A binder for this site must cover leucine, isoleucine and tryptophan side chains on a largely helical surface while accommodating the charged and polar groups around them. The target is a putative transcriptional regulator from Enterobacteriaceae, and the binder is a nanobody. All structures and changes in binding described here come from computation, not experiment.

Target sequence: MQREDVLGEALKLLELQGIANTTLEMVAERVDYPLDELRRFWPDKEAILYDALRYLSQQIDVWRRQLMLDETQTAEQKVAGTLSGVIGVR

Starting nanobody: QVQLQESGGGLVQAGGSLRLSCAASGNTDSIIGAGWYRQAPGKERELVAGIVSLAGTGYADSVKGRFTISRDNAKNTVYLQMNSLKPEDTAVYYCAVTALPTRGRGSAEQYWGQGTQVTVSS

Backbone model:
């Protein structure tokens, strides 16, 4: 099971039903992988969602660079700000 | 492994409106972002609007307030509503999407439509 495949499925769940309705168990079911094994890499929901959002940020780089040329704030900075709010930091 | 089909271009008078459509088929659940680019004669292709999973929408300054990007997930279609069109908006408009790789296949890939001409007359 590729790390990126798991993160991709987590992103699909986030988009479909949001953070509150997404669980690590749901991700394990989508990738057909034992939950206990998944928890070795991501102990809880917050861990996998942090990595999933970071993965997303890396994949949208083409839009980030082009929007950067026309805006005052990077797409990466906007995504990072969203992640801080999502994780409940402060 | 994503195919894009564009429609809705044409000739319109300044001040008018057009709605571009981009229908996606294939591995559409892997799409994490979609956008509209345009290229006028003698100019570089530019991103004018984008819609990104979990991050929302973005617009070039030259089209803010006039253009609206949206999507209909049930139809796997992305739209660009273009209002208050100006002669400067004359260009070939391209739909593009970014899709996460198929399992074990590397980096995200970008797919492009064939382009549709938009011509805005005075």
């Amino acid at each position: 099971m590729q790390r990126e495949d798991v993160l991709g499925e987590a992103l699909k769940l986030l988009e479909l039903q949001g953070i509150a309705n997404t669980t690590l168990e749901m991700v394990a079911e989508r990738v057909d992988y034992p939950l206990d094994e998944l928890r070795r890499f991501w102990p809880d929901k917050e861990a996998i969602l942090y990595d999933a959002l970071r993965y997303l940020s890396q994949q949208i780089d083409v839009w980030r660079r082009q929007l950067m040329l026309d805006e005052t704030q990077t797409a990466e900075q906007k995504v990072a700000g969203t992640l801080s709010g999502v994780i409940g930091v402060r | 492994q994503v195919q894009l089909q564009e429609s809705g271009g044409g000739l319109v008078q300044a001040g008018g409106s057009l709605r571009l459509s981009c229908a996606a088929s294939g591995n559409t659940d892997s799409i994490i972002g979609a956008g509209w680019y345009r290229q006028a004669p003698g100019k570089e292709r530019e991103l004018v609007a984008g819609i990104v999973s979990l991050a929302g929408t973005g617009y070039a300054d030259s089209v803010k307030g006039r253009f609206t990007i949206s999507r209909d997930n049930a139809k796997n279609t992305v739209y660009l509503q273009m209002n208050s069109l100006k002669p400067e908006d004359t260009a070939v408009y391209y739909c593009a999407v970014t899709a996460l790789p198929t399992r074990g296949r590397g980096s995200a890939e970008q797919y492009w439509g064939q382009g549709t001409q938009v011509t805005v007359s005075s």

Numbering is sequential along each chain. In the starting model, binder Ile32, Leu47, Val52, Leu54 and Thr98 cover a patch around target Leu56, Ile60 and Trp63. Binder Asp29 and Arg71 form salt bridges with target Lys12 and Glu15, respectively. Each variant edits the parent, meaning the best nanobody so far, and is compared with it.

## Variant 1

Leu100→Met with Arg103→Gly, both in CDR3, is predicted to be strongly damaging. In the parent, the leucine rests against target Tyr55 and Gln59, and the arginine against target Asp5. The variant cannot be placed reliably, so its contacts are unknown, and either edit could be responsible.

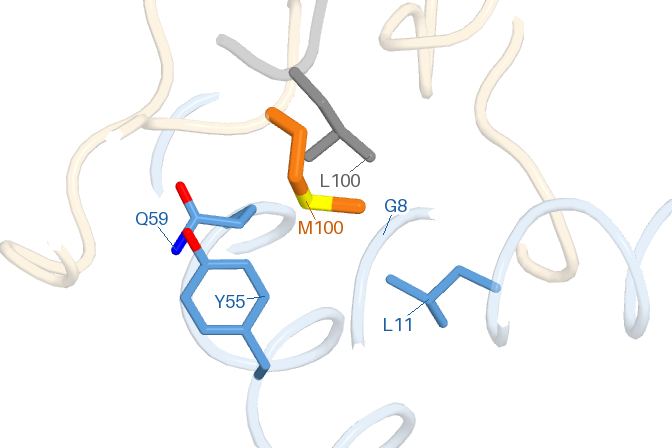
Leu100→Met, with the old side chain in gray, the new in orange, and target Gly8, Leu11, Tyr55 and Gln59 in blue. These views use one predicted model apiece and draw its polar contacts as dashes; a bond that most other predictions lack is treated as absent in the text.

## Variant 2

Pairing Leu54→Tyr in CDR2 with Leu100→Arg is predicted to be severely damaging. Binder Leu54 normally meets target Leu14 and Leu56, a natural match of aliphatic groups. No dependable binding geometry emerges, perhaps because the ring crowds that patch or the arginine brings charge where leucine fitted.

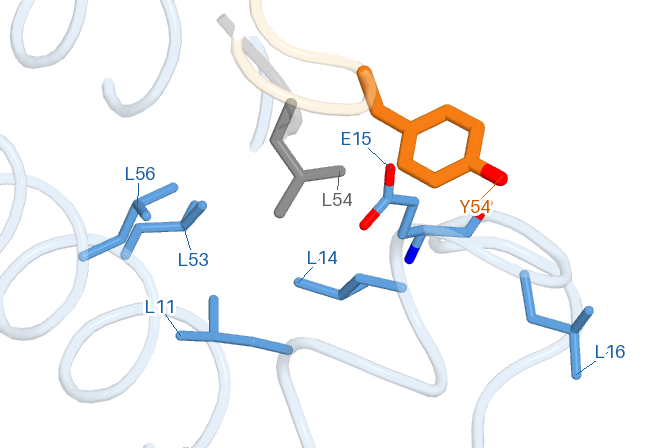
Leu54→Tyr overlaid on the parent's pose, near target Leu14, Glu15, Leu53 and Leu56.

## Variant 3

On its own, Leu100→Phe is predicted to be highly damaging. The leucine's fit against target Tyr55 and Gln59 gives way to an uncertain placement of the whole binder. Phenylalanine is also hydrophobic, which suggests that size and shape matter here.

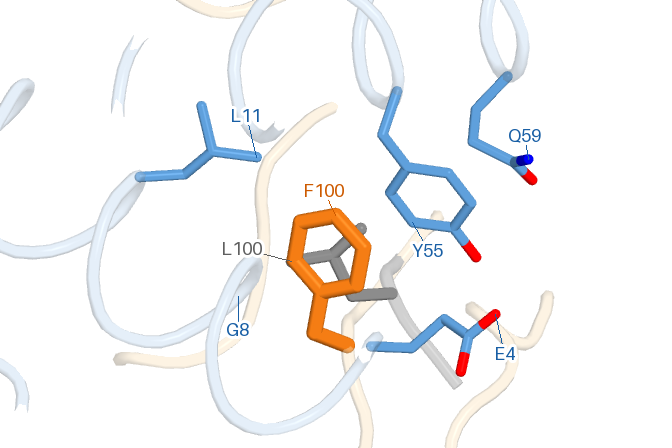
Leu100→Phe beside target Gly8, Leu11, Tyr55 and Gln59.

## Variant 4

The prediction for Val52→Met in CDR2 with Ala108→Leu in CDR3 is strongly damaging. The valine contacts target Ile60 and Trp63, while the alanine lies against target Gln59 and hydrogen-bonds to it through the backbone. Either larger side chain might cause crowding, but there is no trustworthy model of the variant to check.

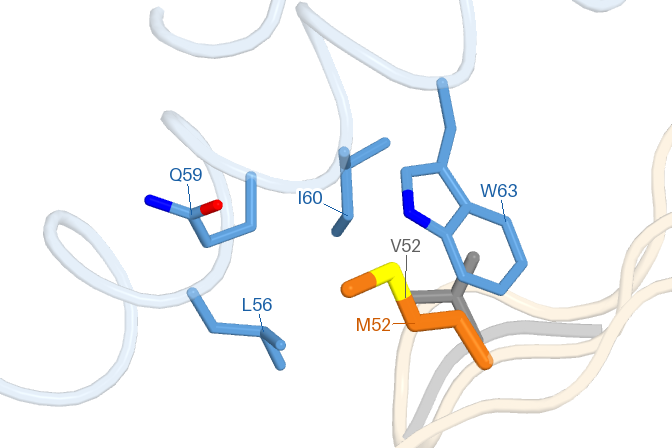
Val52→Met with target Leu56, Gln59, Ile60 and Trp63.

## Variant 5

Together, Thr57→Ile in CDR2 and Thr98→Val in CDR3 are predicted to be advantageous. Valine replaces threonine's hydroxyl with a methyl, keeping contact with target Trp63 and adding Ile60, which plausibly suits this nonpolar patch. Binder Ile57 only brushes target Leu69 and Glu71, where threonine had no steady contact.

Binder Tyr37 and Gln110 now engage target Trp63, and binder Lys64 pairs with target Asp70. Some contacts disappear, including the hydrogen bond from binder Ser53 to target Glu15. Neither edit can be credited alone, and both carry forward.

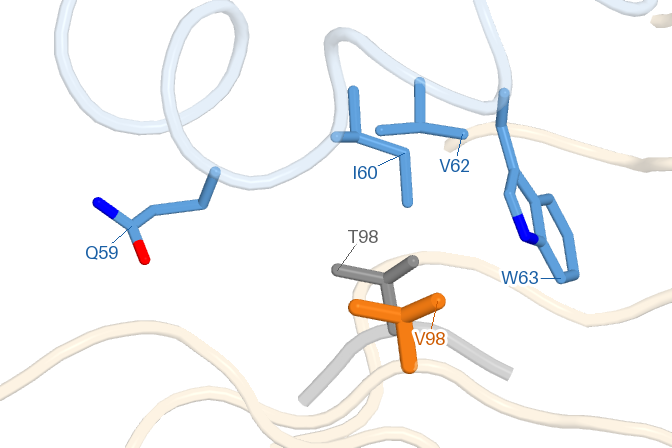
Thr98→Val among target Gln59, Ile60, Val62 and Trp63.

## Variant 6

Gly58→Leu in CDR2 is predicted to be damaging. The glycine grazes target Leu67 and Leu69, whereas leucine presses against target Ile60, Trp63, Arg64 and Leu67. However, the binder shifts, separating its Tyr37 from target Trp63 and its Leu100 from target Gln59. The local gain appears to cost the wider fit.

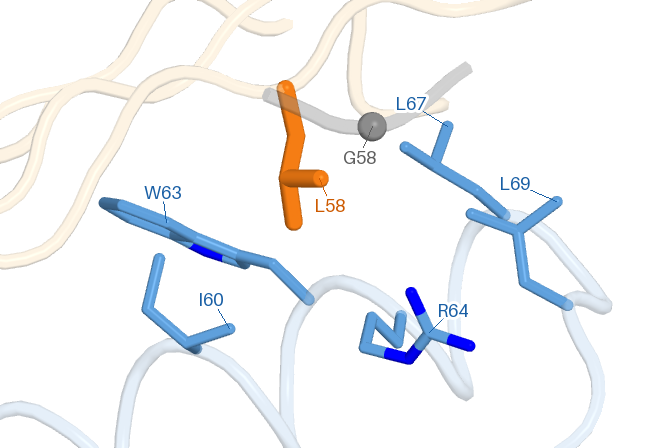
Gly58→Leu beside target Ile60, Trp63, Arg64 and Leu67.

## Variant 7

Combining Gly50→Arg and Gly58→Gln in CDR2 is predicted to be very damaging. Both glycines lightly touch target Leu67, and binder Gly50 also approaches target Trp63. Long polar side chains may find neither room nor partners there, though the variant's placement is unresolved.

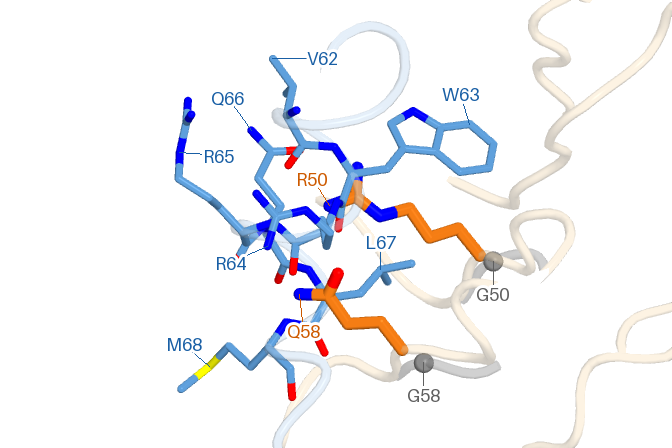
Gly50→Arg and Gly58→Gln overlaid on the parent's pose, near target Trp63, Arg64, Gln66 and Leu67.

## Variant 8

The single CDR3 edit Ser107→Asp is predicted to be advantageous. Both side chains merely skim target Gln59. Elsewhere, binder Val52 gains contact with target Leu69, and binder Lys64 loses its salt bridge to target Asp70. These contacts do not explain the gain. Asp107 joins the parent.

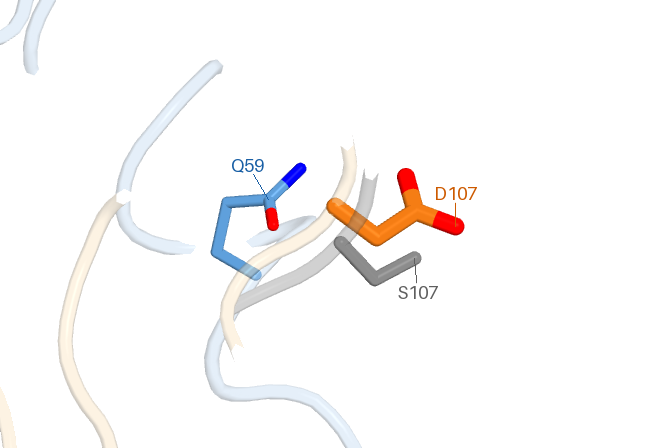
Ser107→Asp next to target Gln59.

## Variant 9

Gly50→Leu with Ile57→Val is predicted to be severely damaging. The leucine settles against target Trp63, but binder Val98 loses target Ile60, and the shortened residue 57 has no steady partner. Bulk at binder position 50 may displace its neighbors, although the edits are not tested separately.

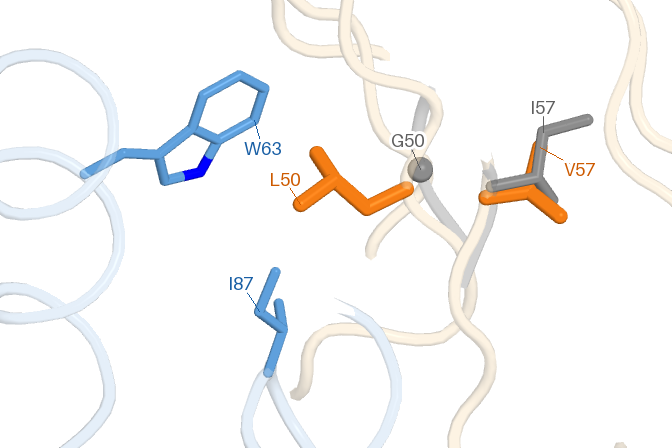
Gly50→Leu and Ile57→Val, with the parent overlaid on the new pose, near target Trp63 and Ile87.

## Variant 10

A strongly damaging effect is predicted for Val52→Gly. It removes the side chain touching target Ile60, Trp63 and Leu69, and leaves no reliable model of the complex. A hydrophobic gap or a more flexible CDR2 could account for this.

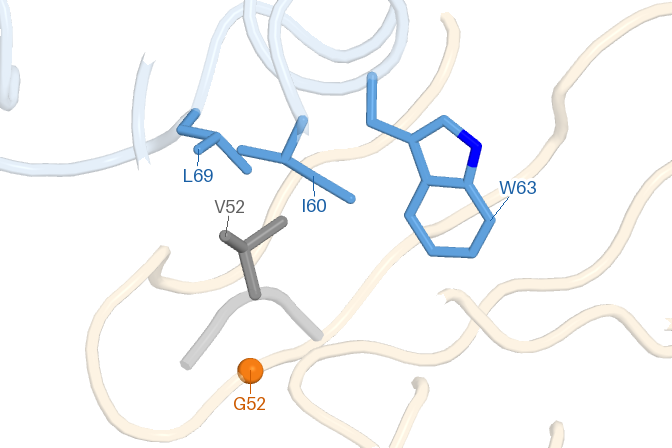
Val52→Gly overlaid on the parent's pose, with target Ile60, Trp63 and Leu69.

## Variant 11

Arg105→Asn in CDR3 is predicted to be tolerated, with essentially no change. Either residue makes only glancing contact with target Gln2, so the positive charge seems dispensable. The parent keeps its arginine.

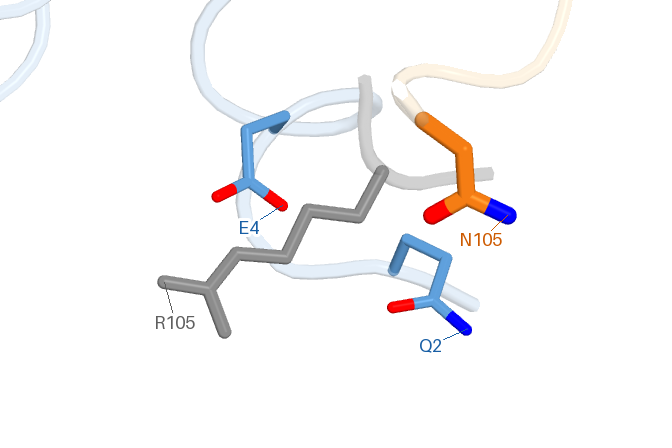
Arg105→Asn near target Gln2 and Glu4.

## Variant 12

Ile32→Val in CDR1 plus Ala55→Ile in CDR2 is predicted to be damaging. Binder residue 55 trades a faint touch on target Leu69 for packing against Leu56 and Ser57. The shorter Val32 keeps target Leu56 but loses Gln59 and Ile60, and binder Asp29 loses its salt bridge to target Lys12. These losses may outweigh the new packing.

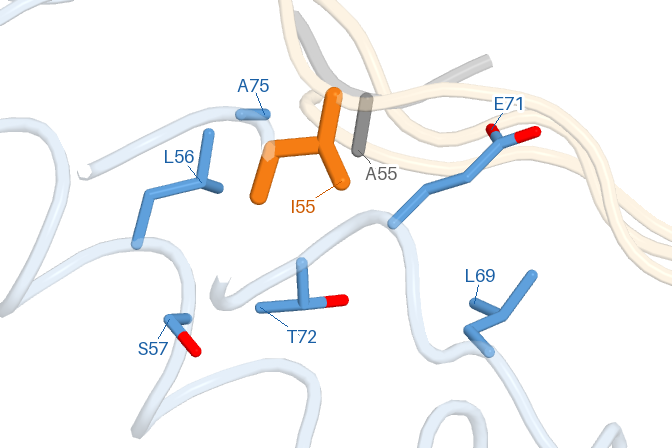
Ala55→Ile with target Leu56, Ser57 and Leu69.

## Variant 13

Ala34→Thr in CDR1 and Gly104→Arg in CDR3 are predicted to be tolerated, but bring no gain and are not kept. Binder residue 34 stays in marginal contact with target Trp63. The arginine grazes target Gln2 and Asp5, replacing glycine's backbone hydrogen bond to Asp5. The salt bridge from binder Arg71 to target Glu15 also goes, suggesting that neither polar link is essential.

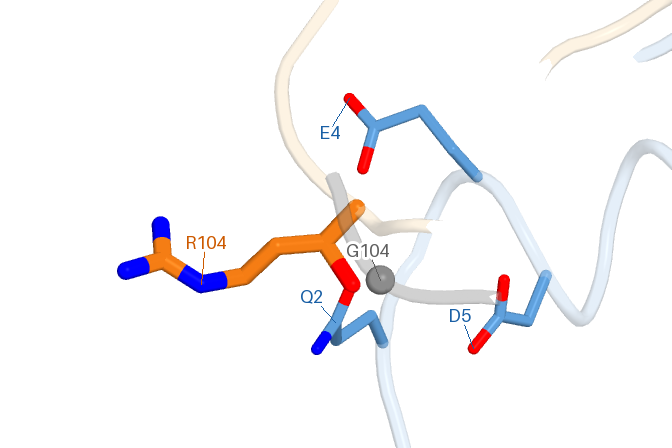
Gly104→Arg near target Gln2, Glu4 and Asp5.

## Variant 14

Introducing Ile51→Tyr in CDR2 with Gly106→Ser in CDR3 is predicted to be highly damaging. Binder residue 51 moves its light contact from target Trp63 to Glu15, and the serine skims target Tyr55 as well as Gln59. The harm may be indirect, since binder Asp29 parts from target Lys12 and binder Ile32 from target Gln59.

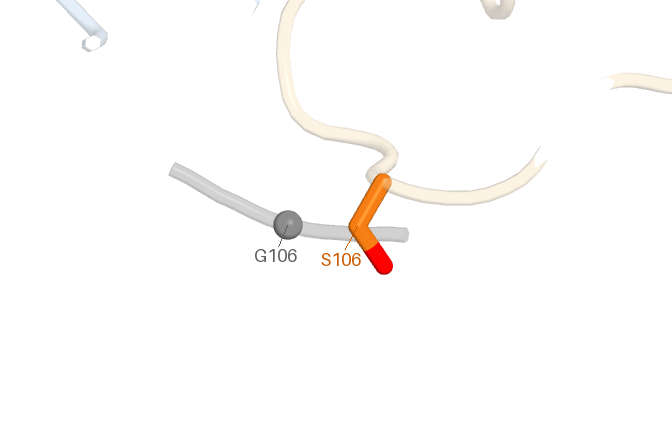
Gly106→Ser, with no target residue close enough to be drawn.

## Variant 15

Val52→Ile with Ala55→Met is predicted to be advantageous. Isoleucine retains valine's branching and its contacts with target Ile60 and Trp63, while exchanging Leu69 for Arg64. Methionine reaches target Leu56, Ser57 and Arg64, where alanine only grazed Leu69. A backbone hydrogen bond also forms between binder Tyr59 and target Met68. Fuller coverage of the helix may explain the joint benefit, and both edits are kept.

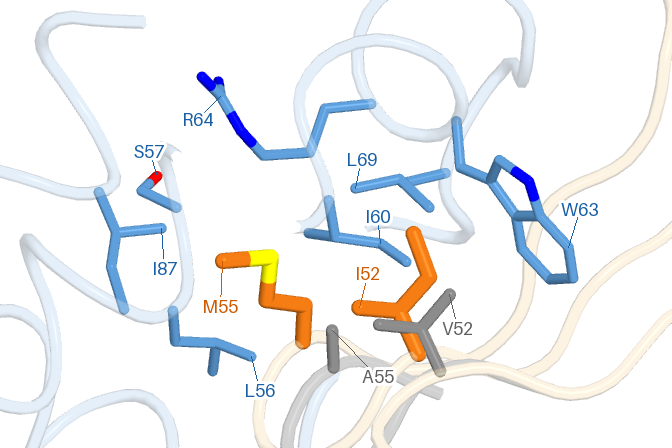
Val52→Ile and Ala55→Met with target Leu56, Ser57, Ile60, Trp63 and Arg64.

## Variant 16

The pair Ile32→Ser and Leu100→Met is predicted to be strongly damaging. Serine scarcely reaches target Leu56 and Ile60, where isoleucine covered both and Gln59. Methionine keeps target Tyr55 and Gln59 and adds Leu56. Lost packing at binder position 32 is a plausible cause, but Met100 also appears in variant 1 and may share responsibility.

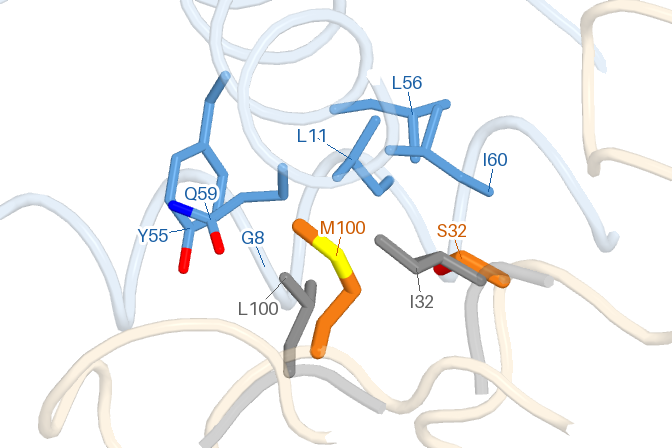
Leu100→Met and Ile32→Ser with target Tyr55, Leu56, Gln59 and Ile60.

## The resulting design

Variant 15 is the best overall and is predicted to bind far better than the starting nanobody. It carries Val52→Ile, Ala55→Met, Thr57→Ile, Thr98→Val and Ser107→Asp.

Final sequence: QVQLQESGGGLVQAGGSLRLSCAASGNTDSIIGAGWYRQAPGKERELVAGIISLMGIGYADSVKGRFTISRDNAKNTVYLQMNSLKPEDTAVYYCAVVALPTRGRGDAEQYWGQGTQVTVSS

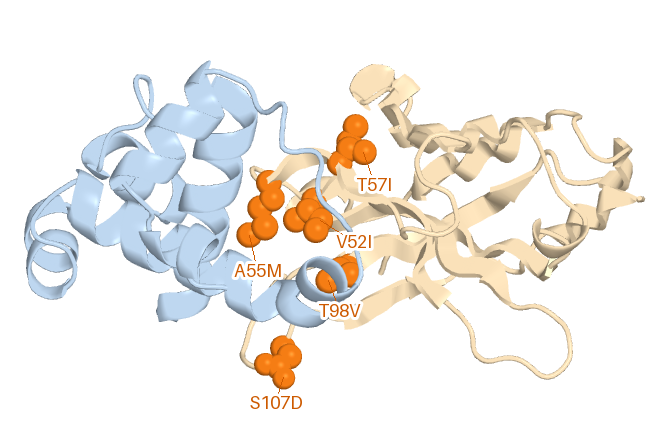
The final complex, with the target in pale blue, the binder in pale orange and side chains that differ from the start as orange spheres.

## What this target wants

The predictions favor closely fitted nonpolar side chains along the target helix from Tyr55 to Arg64. Branched binder residues Ile32, Ile52 and Val98 surround target Ile60, while binder Leu54 and Met55 cover target Leu56. At binder position 100, leucine is favored against target Tyr55 and Gln59.

Framework Tyr37 and Leu47 help enclose target Trp63, which hydrogen-bonds with binder Tyr37 and Gln110. The backbones of binder Ile57, Tyr59 and Ala108 bond to target Asp70, Met68 and Gln59, respectively. Aspartate is favored at binder position 107 for unclear reasons, and positions 104 and 105 appear permissive.

The predictions argue against an aromatic ring at binder position 100, glycine at 52 and bulk at 58. With less certainty, because those edits came in pairs, they also discourage shortening Ile32 or enlarging Gly50. Added bulk appears useful only where the surrounding fit survives.